The target is a thioesterase/thiol ester dehydrase-isomerase from Betaproteobacteria.

Target sequence: MKNGLQPGATCARTLTVDRQRTIDFLGESLRIYATPELVRDIEQTCLDFVQGFLDDGESSVGAEVSVQHTGATPLGGEVRIHAEITAVDGRSVTFSVTADDAVERVCSGTHRRFIVDVERLRARVQKKTASMPAVA

Starting nanobody, numbered sequentially along the chain: QVQLQESGGGLVQSGGSLRLSCAASRNILSFKQMGWYRQAPGNQRELVASITRDGDELYVDSVKGRFTISRDIAENTVYLQMNSLNPEDTAVYYCKGILTESGRALNYWGKGTQVTVSS

Predicted complex (target, then binder):
């Protein structure tokens, strides 16, 4: 199957909460890591990890994300995301994920991705697009 | 034409350090991801570390805190700094680049460089 894609495989990524990763609706003094950006960073971490094991023409798409974002990290803070593969079932890969800043655990959750053949996915999406109502 | 050439392998005593280099024949920012893999005799090739076009680094747990992936964009080179080496790090180390052409991810491999860690 995909080499190294098996339960127990782990990876970690450290990132800095830059300005675009922060909420902006509480003013400059309360720019903190936005939950949608944390979700994006989790997905990107898992995507990049899985991609390293895939064959030519393959990628993965997200299917599920469930997170509890339990701590605020300010602008400029470092966050470490850790992901572990907990299950592989055919083309489905499930992750356990955590994130920590310098002070505390700020996230725990799960993520699931499907390994896809990109050309087959393209064909499926094109077929759906042809079935969609035209814009007047 | 994509070519990746590893260098910097060799024999080192346990606790020692080595730096591997992977010279690419094209701008390394053209790869969506580059990484280091290793294969010990009798084992499957496994991921060690990777770096994305945007500079985001990934490490497997067995090397975290000991190995650092980096790059020099001007020299079209990706590095693996390996510290606190132990005999279980003995393997052939391969550079890999993932290039996206027309939405299709294509894998390119170097020919590998041997790292041997003596006890």
């Amino acid at each position: 199957m995909k080499n190294g894609l098996q339960p127990g495989a782990t990876c970690a990524r450290t990132l800095t909460v830059d300005r675009q990763r922060t909420i902006d609706f509480l003013g400059e003094s309360l720019r903190i890591y936005a939950t949608p950006e944390l979700v994006r960073d989790i997905e990107q971490t898992c995507l990049d990890f899985v991609q390293g094991f895939l064959d030519d023409g393959e990628s993965s798409v997200g299917a599920e994300v469930s997170v509890q974002h339990t701590g605020a990290t300010p602008l400029g803070g470092e966050v470490r995301i850790h992901a572990e593969i907990t299950a592989v079932d055919g083309r489905s890969v499930t992750f356990s994920v955590t994130a920590d800043d310098a002070v505390e655990r700020v996230c725990s959750g799960t993520h699931r991705r499907f390994i896809v053949d990109v050309e087959r996915l393209r064909a499926r999406v094109q077929k759906k697009t042809a079935s969609m109502p035209a814009v007047a | 034409q994509v070519q990746l050439q590893e260098s910097g392998g060799g024999l080192v005593q346990s606790g020692g350090s080595l730096r591997l280099s992977c010279a690419a024949s094209r701008n390394i920012l053209s790869f969506k991801q580059m990484g280091w893999y290793r294969q010990a005799p009798g084992n499957q090739r496994e991921l060690v570390a990777s770096i994305t076009r945007d500079g985001d680094e990934l490490y497997v747990d067995s090397v975290k805190g000991r190995f650092t992936i980096s790059r020099d964009i001007a020299e079209n080179t990706v590095y693996l700094q390996m510290n606190s080496l132990n005999p279980e790090d003995t393997a052939v180390y391969y550079c890999k680049g993932i290039l996206t052409e027309s939405g299709r991810a294509l894998n390119y491999w170097g020919k590998g460089t041997q790292v041997t860690v003596s006890s």

All structures and outcomes described here are computed predictions, not laboratory measurements.

## Step 1: Positions 56, 58 and 98

With D56→S and L58→K in CDR2 and I98→M in CDR3, the nanobody ranks far lower than the starting design, our initial reference. In that reference, D56 lies against target R13, I98 against target Q51, and L58 among target C11, R13, D48 and F49. The variant cannot be placed reliably. A charged lysine may suit that partly greasy patch poorly, but the three effects cannot be separated.

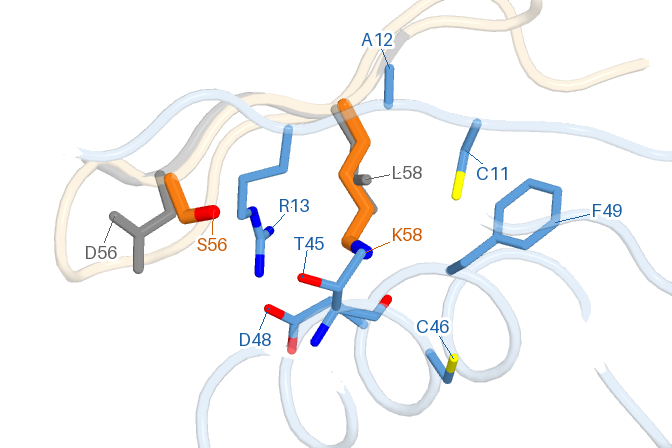
L58→K and D56→S overlaid on the reference pose near target C11, R13, D48 and F49, with old side chains gray, new ones orange and target residues blue. These views use one predicted model apiece and draw its polar contacts as dashes; the discussion ignores those that don't recur across predictions.

## Step 2: Positions 33, 96 and 104

Together, Q33→L in CDR1 and K96→H and R104→Q in CDR3 are expected to hurt considerably. Q33 and K96 hydrogen-bond to the backbone of target D48 and G52, respectively; leucine only rests against D48, and histidine hardly reaches G52. Binder L58, A105 and L106 lose contacts too. New links from Q104 to target E119 and from binder K32 to target D48 apparently cannot compensate.

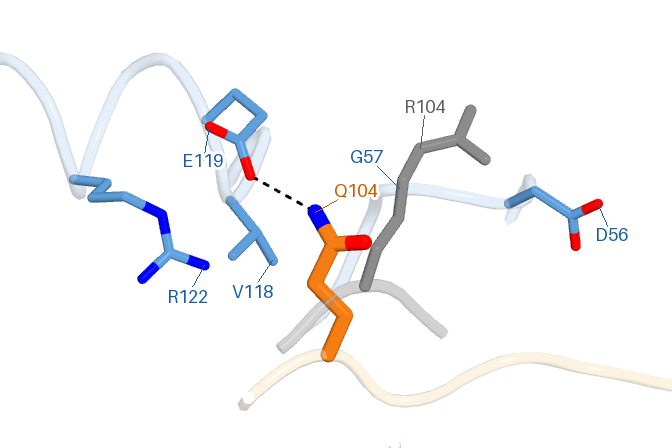
R104→Q, shown with target G57, V118, E119 and R122.

## Step 3: Positions 58, 98 and 106

The combination of L58→M, I98→L and L106→F underperforms badly in silico. All three remain hydrophobic, yet no dependable binding arrangement emerges. The original side chains meet the target at the F49 patch, Q51 and D56, respectively, so shape may matter in at least one of these places.

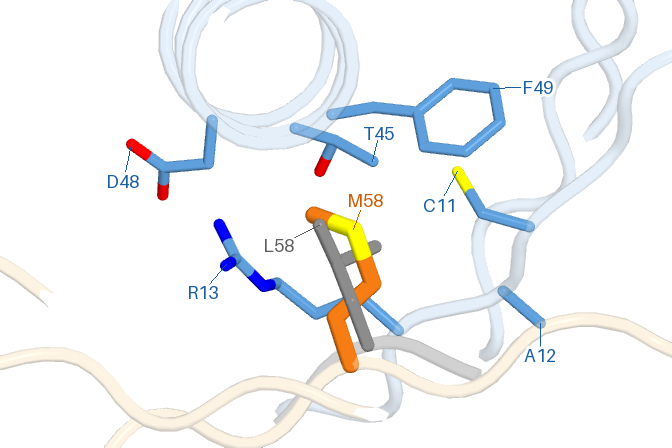
L58→M beside target C11, R13, D48 and F49.

## Step 4: Position 107

On its own, N107→V in CDR3 is expected to give a much weaker binder. Asparagine hydrogen-bonds to the backbone of target L54 and engages target D56 through both its side chain and its backbone. Valine, with no polar side-chain atoms, only grazes D56.

The pose shifts, and binder Q33, Y37 and K96 lose their bonds to the target backbone, although new contacts form elsewhere. N107 probably helps hold the whole nanobody in position.

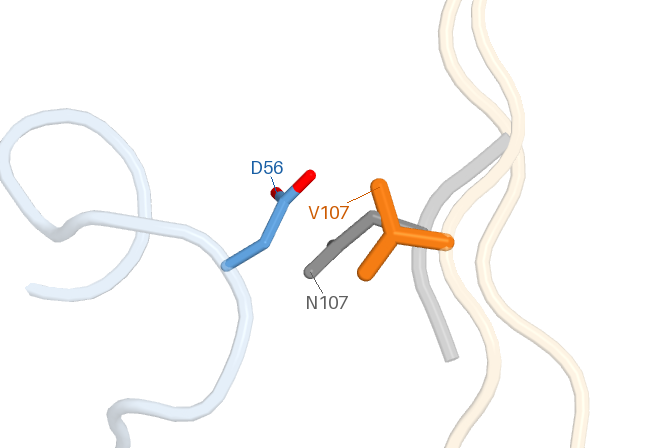
N107→V near target D56, with the old binder overlaid on the new pose.

## Step 5: Position 57

The single CDR2 replacement E57→R ranks far lower. E57 bonds to target R13 through its backbone, which arginine could also do, yet the variant's placement is uncertain. Repulsion from R13 is conceivable, but the contacts do not establish a cause.

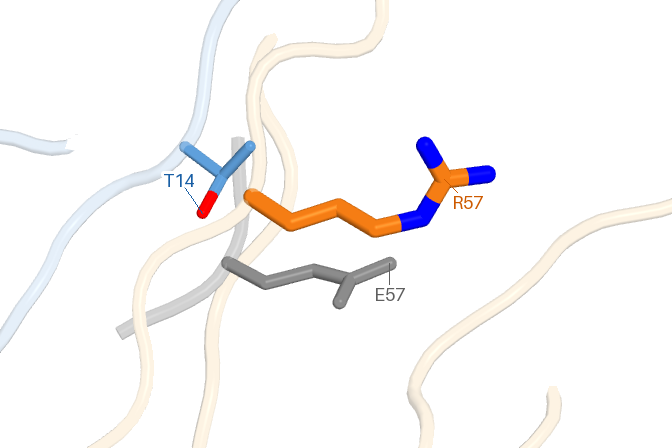
E57→R next to target T14.

## Step 6: Positions 58, 59 and 98

Combining L58→T, Y59→F and I98→L is expected to hurt a great deal. No trustworthy complex is obtained. Phenylalanine could in principle keep the backbone hydrogen bond between Y59 and target A12, whereas threonine offers the F49 patch less hydrophobic surface than leucine. That casts suspicion on position 58 without isolating it.

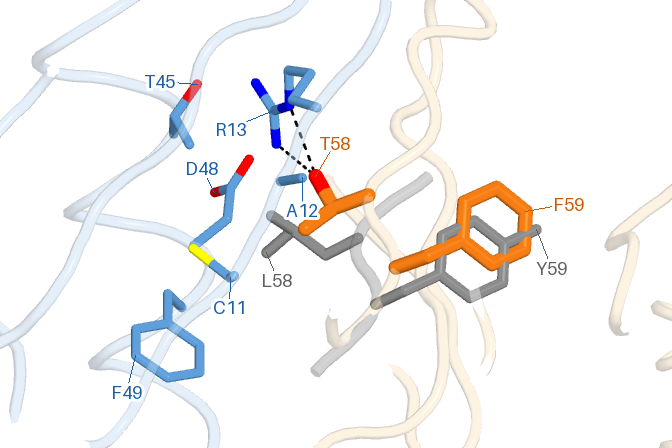
L58→T and Y59→F near target C11, A12, R13 and F49.

## Step 7: Positions 96, 104 and 107

A variant carrying K96→H, R104→E and N107→H in CDR3 underperforms by a wide margin in silico. Its pose is unresolved. The replacements remove two side chains that bond to the target, K96 at G52 and N107 at L54 and D56. They also put a negative charge near target G57, on an already acidic loop. Any of these could contribute.

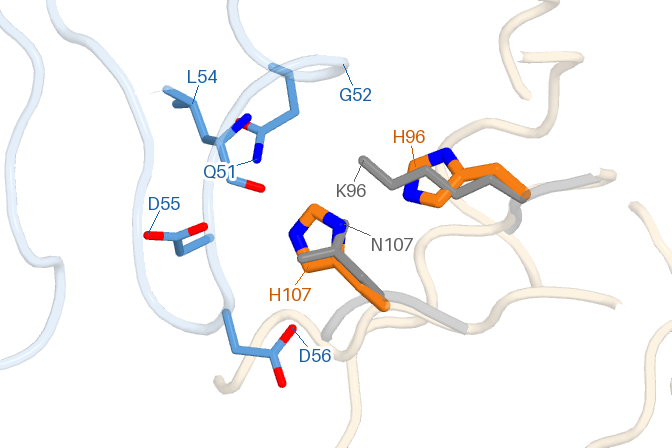
N107→H and K96→H overlaid on the reference pose, with target G52, L54, D55 and D56.

## Step 8: Positions 33, 103 and 105

With Q33→K, G103→S and A105→S, the design ranks much lower. In the reference, Q33 bonds to the backbone of target D48, G103 skims target V118 and R122, and A105 pairs backbones with target G57. The variant has no well-defined placement. Losing glutamine's geometry or glycine's flexibility might matter, but neither is tested alone.

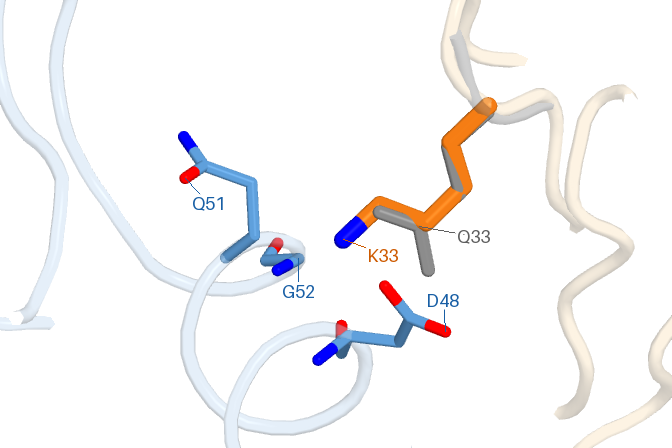
Q33→K overlaid on the reference pose beside target D48, Q51 and G52.

## Step 9: Positions 59, 102 and 104

Y59→P, S102→T and R104→M together yield what is expected to be a far weaker binder. Y59's backbone bond to target A12 disappears, consistent with proline having no backbone NH to donate. T102 lacks serine's backbone bond to target R122, and M104 only brushes target G57 and E119. All three sites loosen, so the blame may be shared.

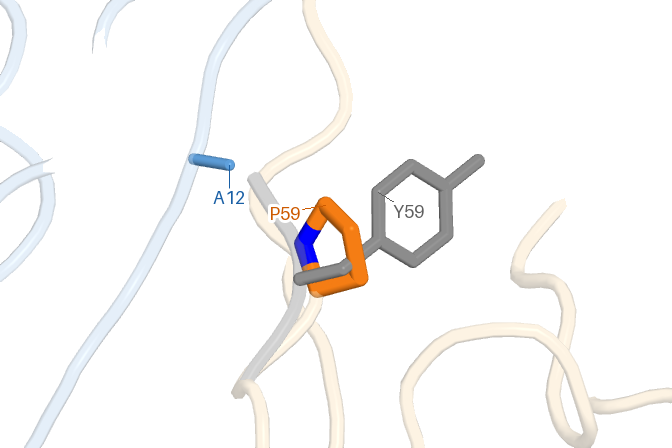
Y59→P beside target A12.

## Step 10: Positions 32, 56 and 102

With K32→Y, D56→R and S102→R, the design outperforms the reference in silico. CDR1's K32 scarcely meets target Q51, whereas tyrosine rests against it and hydrogen-bonds to target D48. R56 adds a salt bridge to D48 while still lying against target R13, despite their like charges. R102 keeps the backbone bond to target R122.

Better engagement of the acidic D48 is a plausible source of the gain. This variant replaces the starting design as the reference, and all three replacements carry forward.

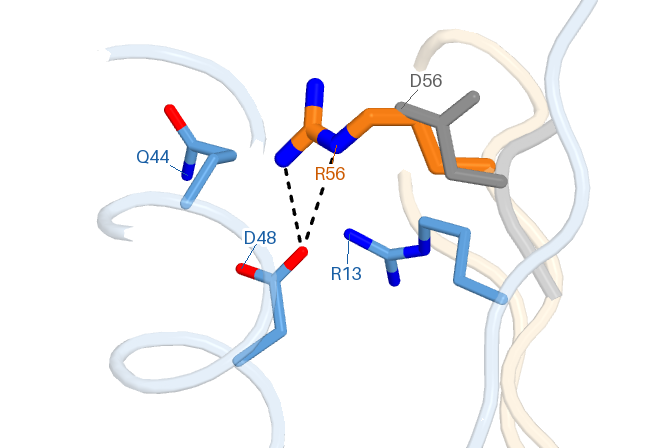
D56→R among target R13, Q44 and D48.

## Step 11: Positions 32, 56 and 106

Y32→K, R56→E and L106→V are collectively expected to hurt severely. Lysine gives up tyrosine's contacts with target D48 and Q51. E56 gains a salt bridge to target R13 but now faces a like charge at D48. V106 still meets target D56, while binder R102 loses its bond to target R122. The result suggests that pairing with D48 matters more than pairing with R13, though the accompanying changes prevent a clean comparison.

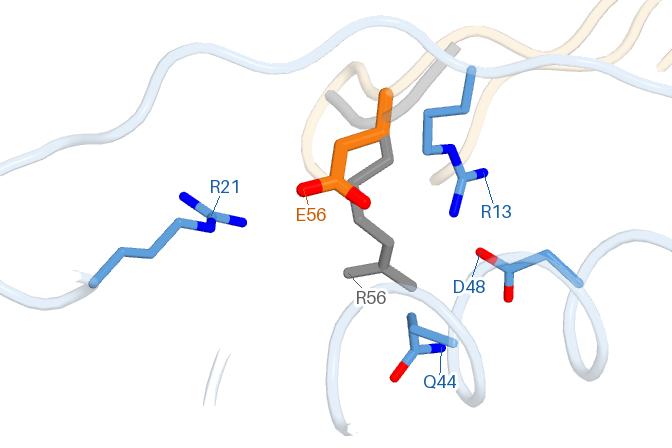
R56→E with target R13, R21, Q44 and D48.

## Step 12: Positions 58, 98 and 106

The set L58→V, I98→Q and L106→Y ranks well below the reference, a large drop. Valine shortens the side chain facing target C11, R13 and F49, while glutamine and tyrosine bring polar groups toward target Q51 and D56. The variant cannot be positioned with confidence. So far, L58 and I98 have always changed together, leaving their separate importance unknown.

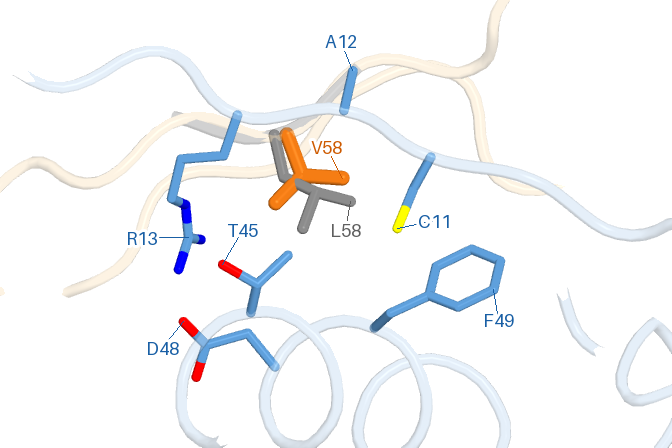
L58→V overlaid on the reference pose near target C11, R13 and F49.

## Step 13: Position 105

A105→I in CDR3 is expected to help. Isoleucine keeps alanine's backbone pairing with target G57, while binder R102 loses its bond to target R122, so the contacts do not explain the gain. The larger hydrophobic side chain may cover more of the neighboring surface. This design becomes the reference.

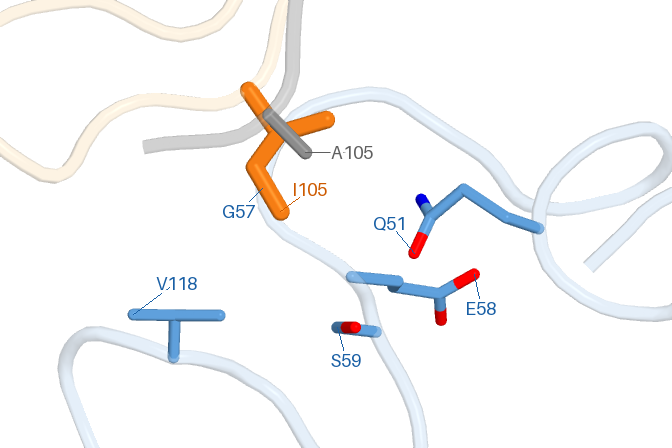
A105→I surrounded by target Q51, G57, E58, S59 and V118.

## Step 14: Position 105

I105→L ranks about level with the reference. The backbone bond to target G57 persists. Since leucine and isoleucine perform alike and isoleucine outranks alanine, hydrophobic bulk seems more important here than the branching pattern. The reference keeps I105.

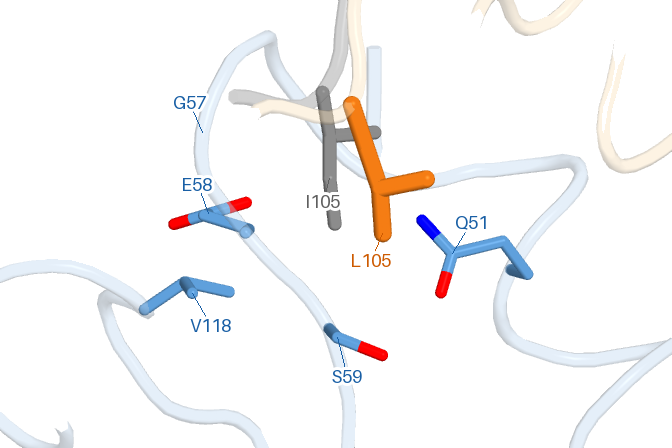
I105→L amid target Q51, G57, E58, S59 and V118.

## Step 15: Positions 32, 59 and 101

The variant with Y32→S, Y59→D and E101→D is expected to be a stronger binder. D59 preserves the backbone bond to target A12 and adds a salt bridge to target R80, a likely contributor. S32 forfeits tyrosine's contacts with target Q44, D48 and Q51, showing that these are dispensable in this combination. Neither residue at 101 holds a lasting contact.

In the framework, Y37 trades its hydrogen bond to target G52 for close contact with G52 and F53. Binder Q44 moves from target N3 to G4, and L47 leaves target F53. No single replacement can take the credit, and all three are kept in the new reference.

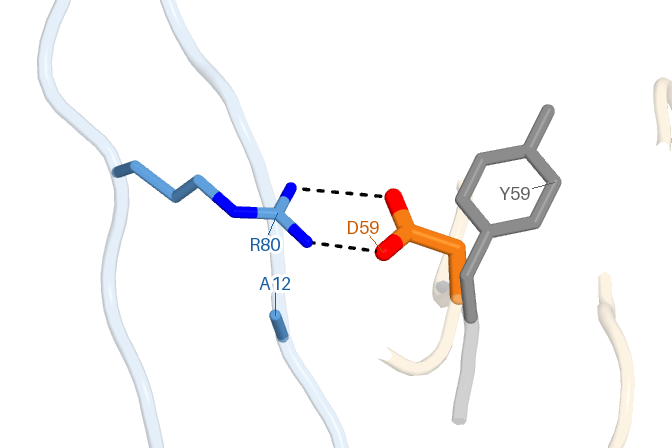
Y59→D with target A12 and R80.

## What the predictions favor

The best design comes from step 15. It ranks far higher than the start and has a confidently predicted interface, carrying K32→S, D56→R, Y59→D, E101→D, S102→R and A105→I.

Final sequence: QVQLQESGGGLVQSGGSLRLSCAASRNILSFSQMGWYRQAPGNQRELVASITRDGRELDVDSVKGRFTISRDIAENTVYLQMNSLNPEDTAVYYCKGILTDRGRILNYWGKGTQVTVSS

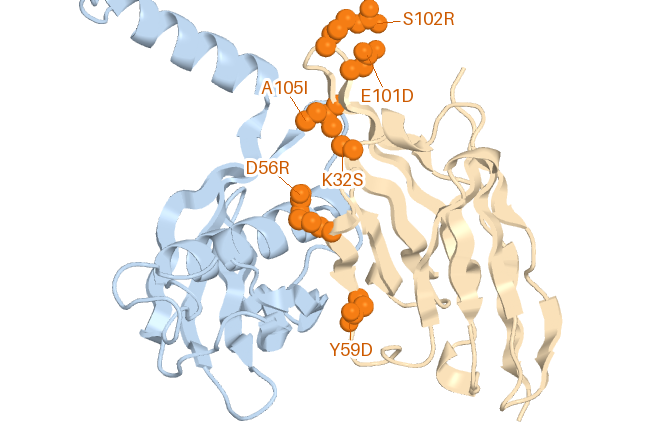
The final complex, with the target pale blue, the binder pale orange and side chains that differ from the start as orange spheres.

In CDR2, the predictions favor charges matched to the target: arginine at 56 for target D48, and aspartate at 59 for target R80, which framework D61 also engages. Both arrived alongside other replacements. Between them, E57 bonds to target R13 through its backbone and L58 covers the C11 and F49 patch.

Along target D48 to G57, the favored designs keep the hydrogen-bonding side chains Q33, K96 and N107, with I98 against target Q51 and L106 against target D56. Position 105 prefers a bulky aliphatic residue, either isoleucine or leucine. Framework Y37 and L47 supply hydrophobic contact with target F53 and F49, while positions 32, 101 and 102 need no steady contact.

The clearest replacements to avoid are N107→V and E57→R, each of which ranks far lower on its own. Combined replacements also argue, less directly, against proline at 59, glutamate at 56, and disturbing Q33, K96 or the L58 and I98 pair.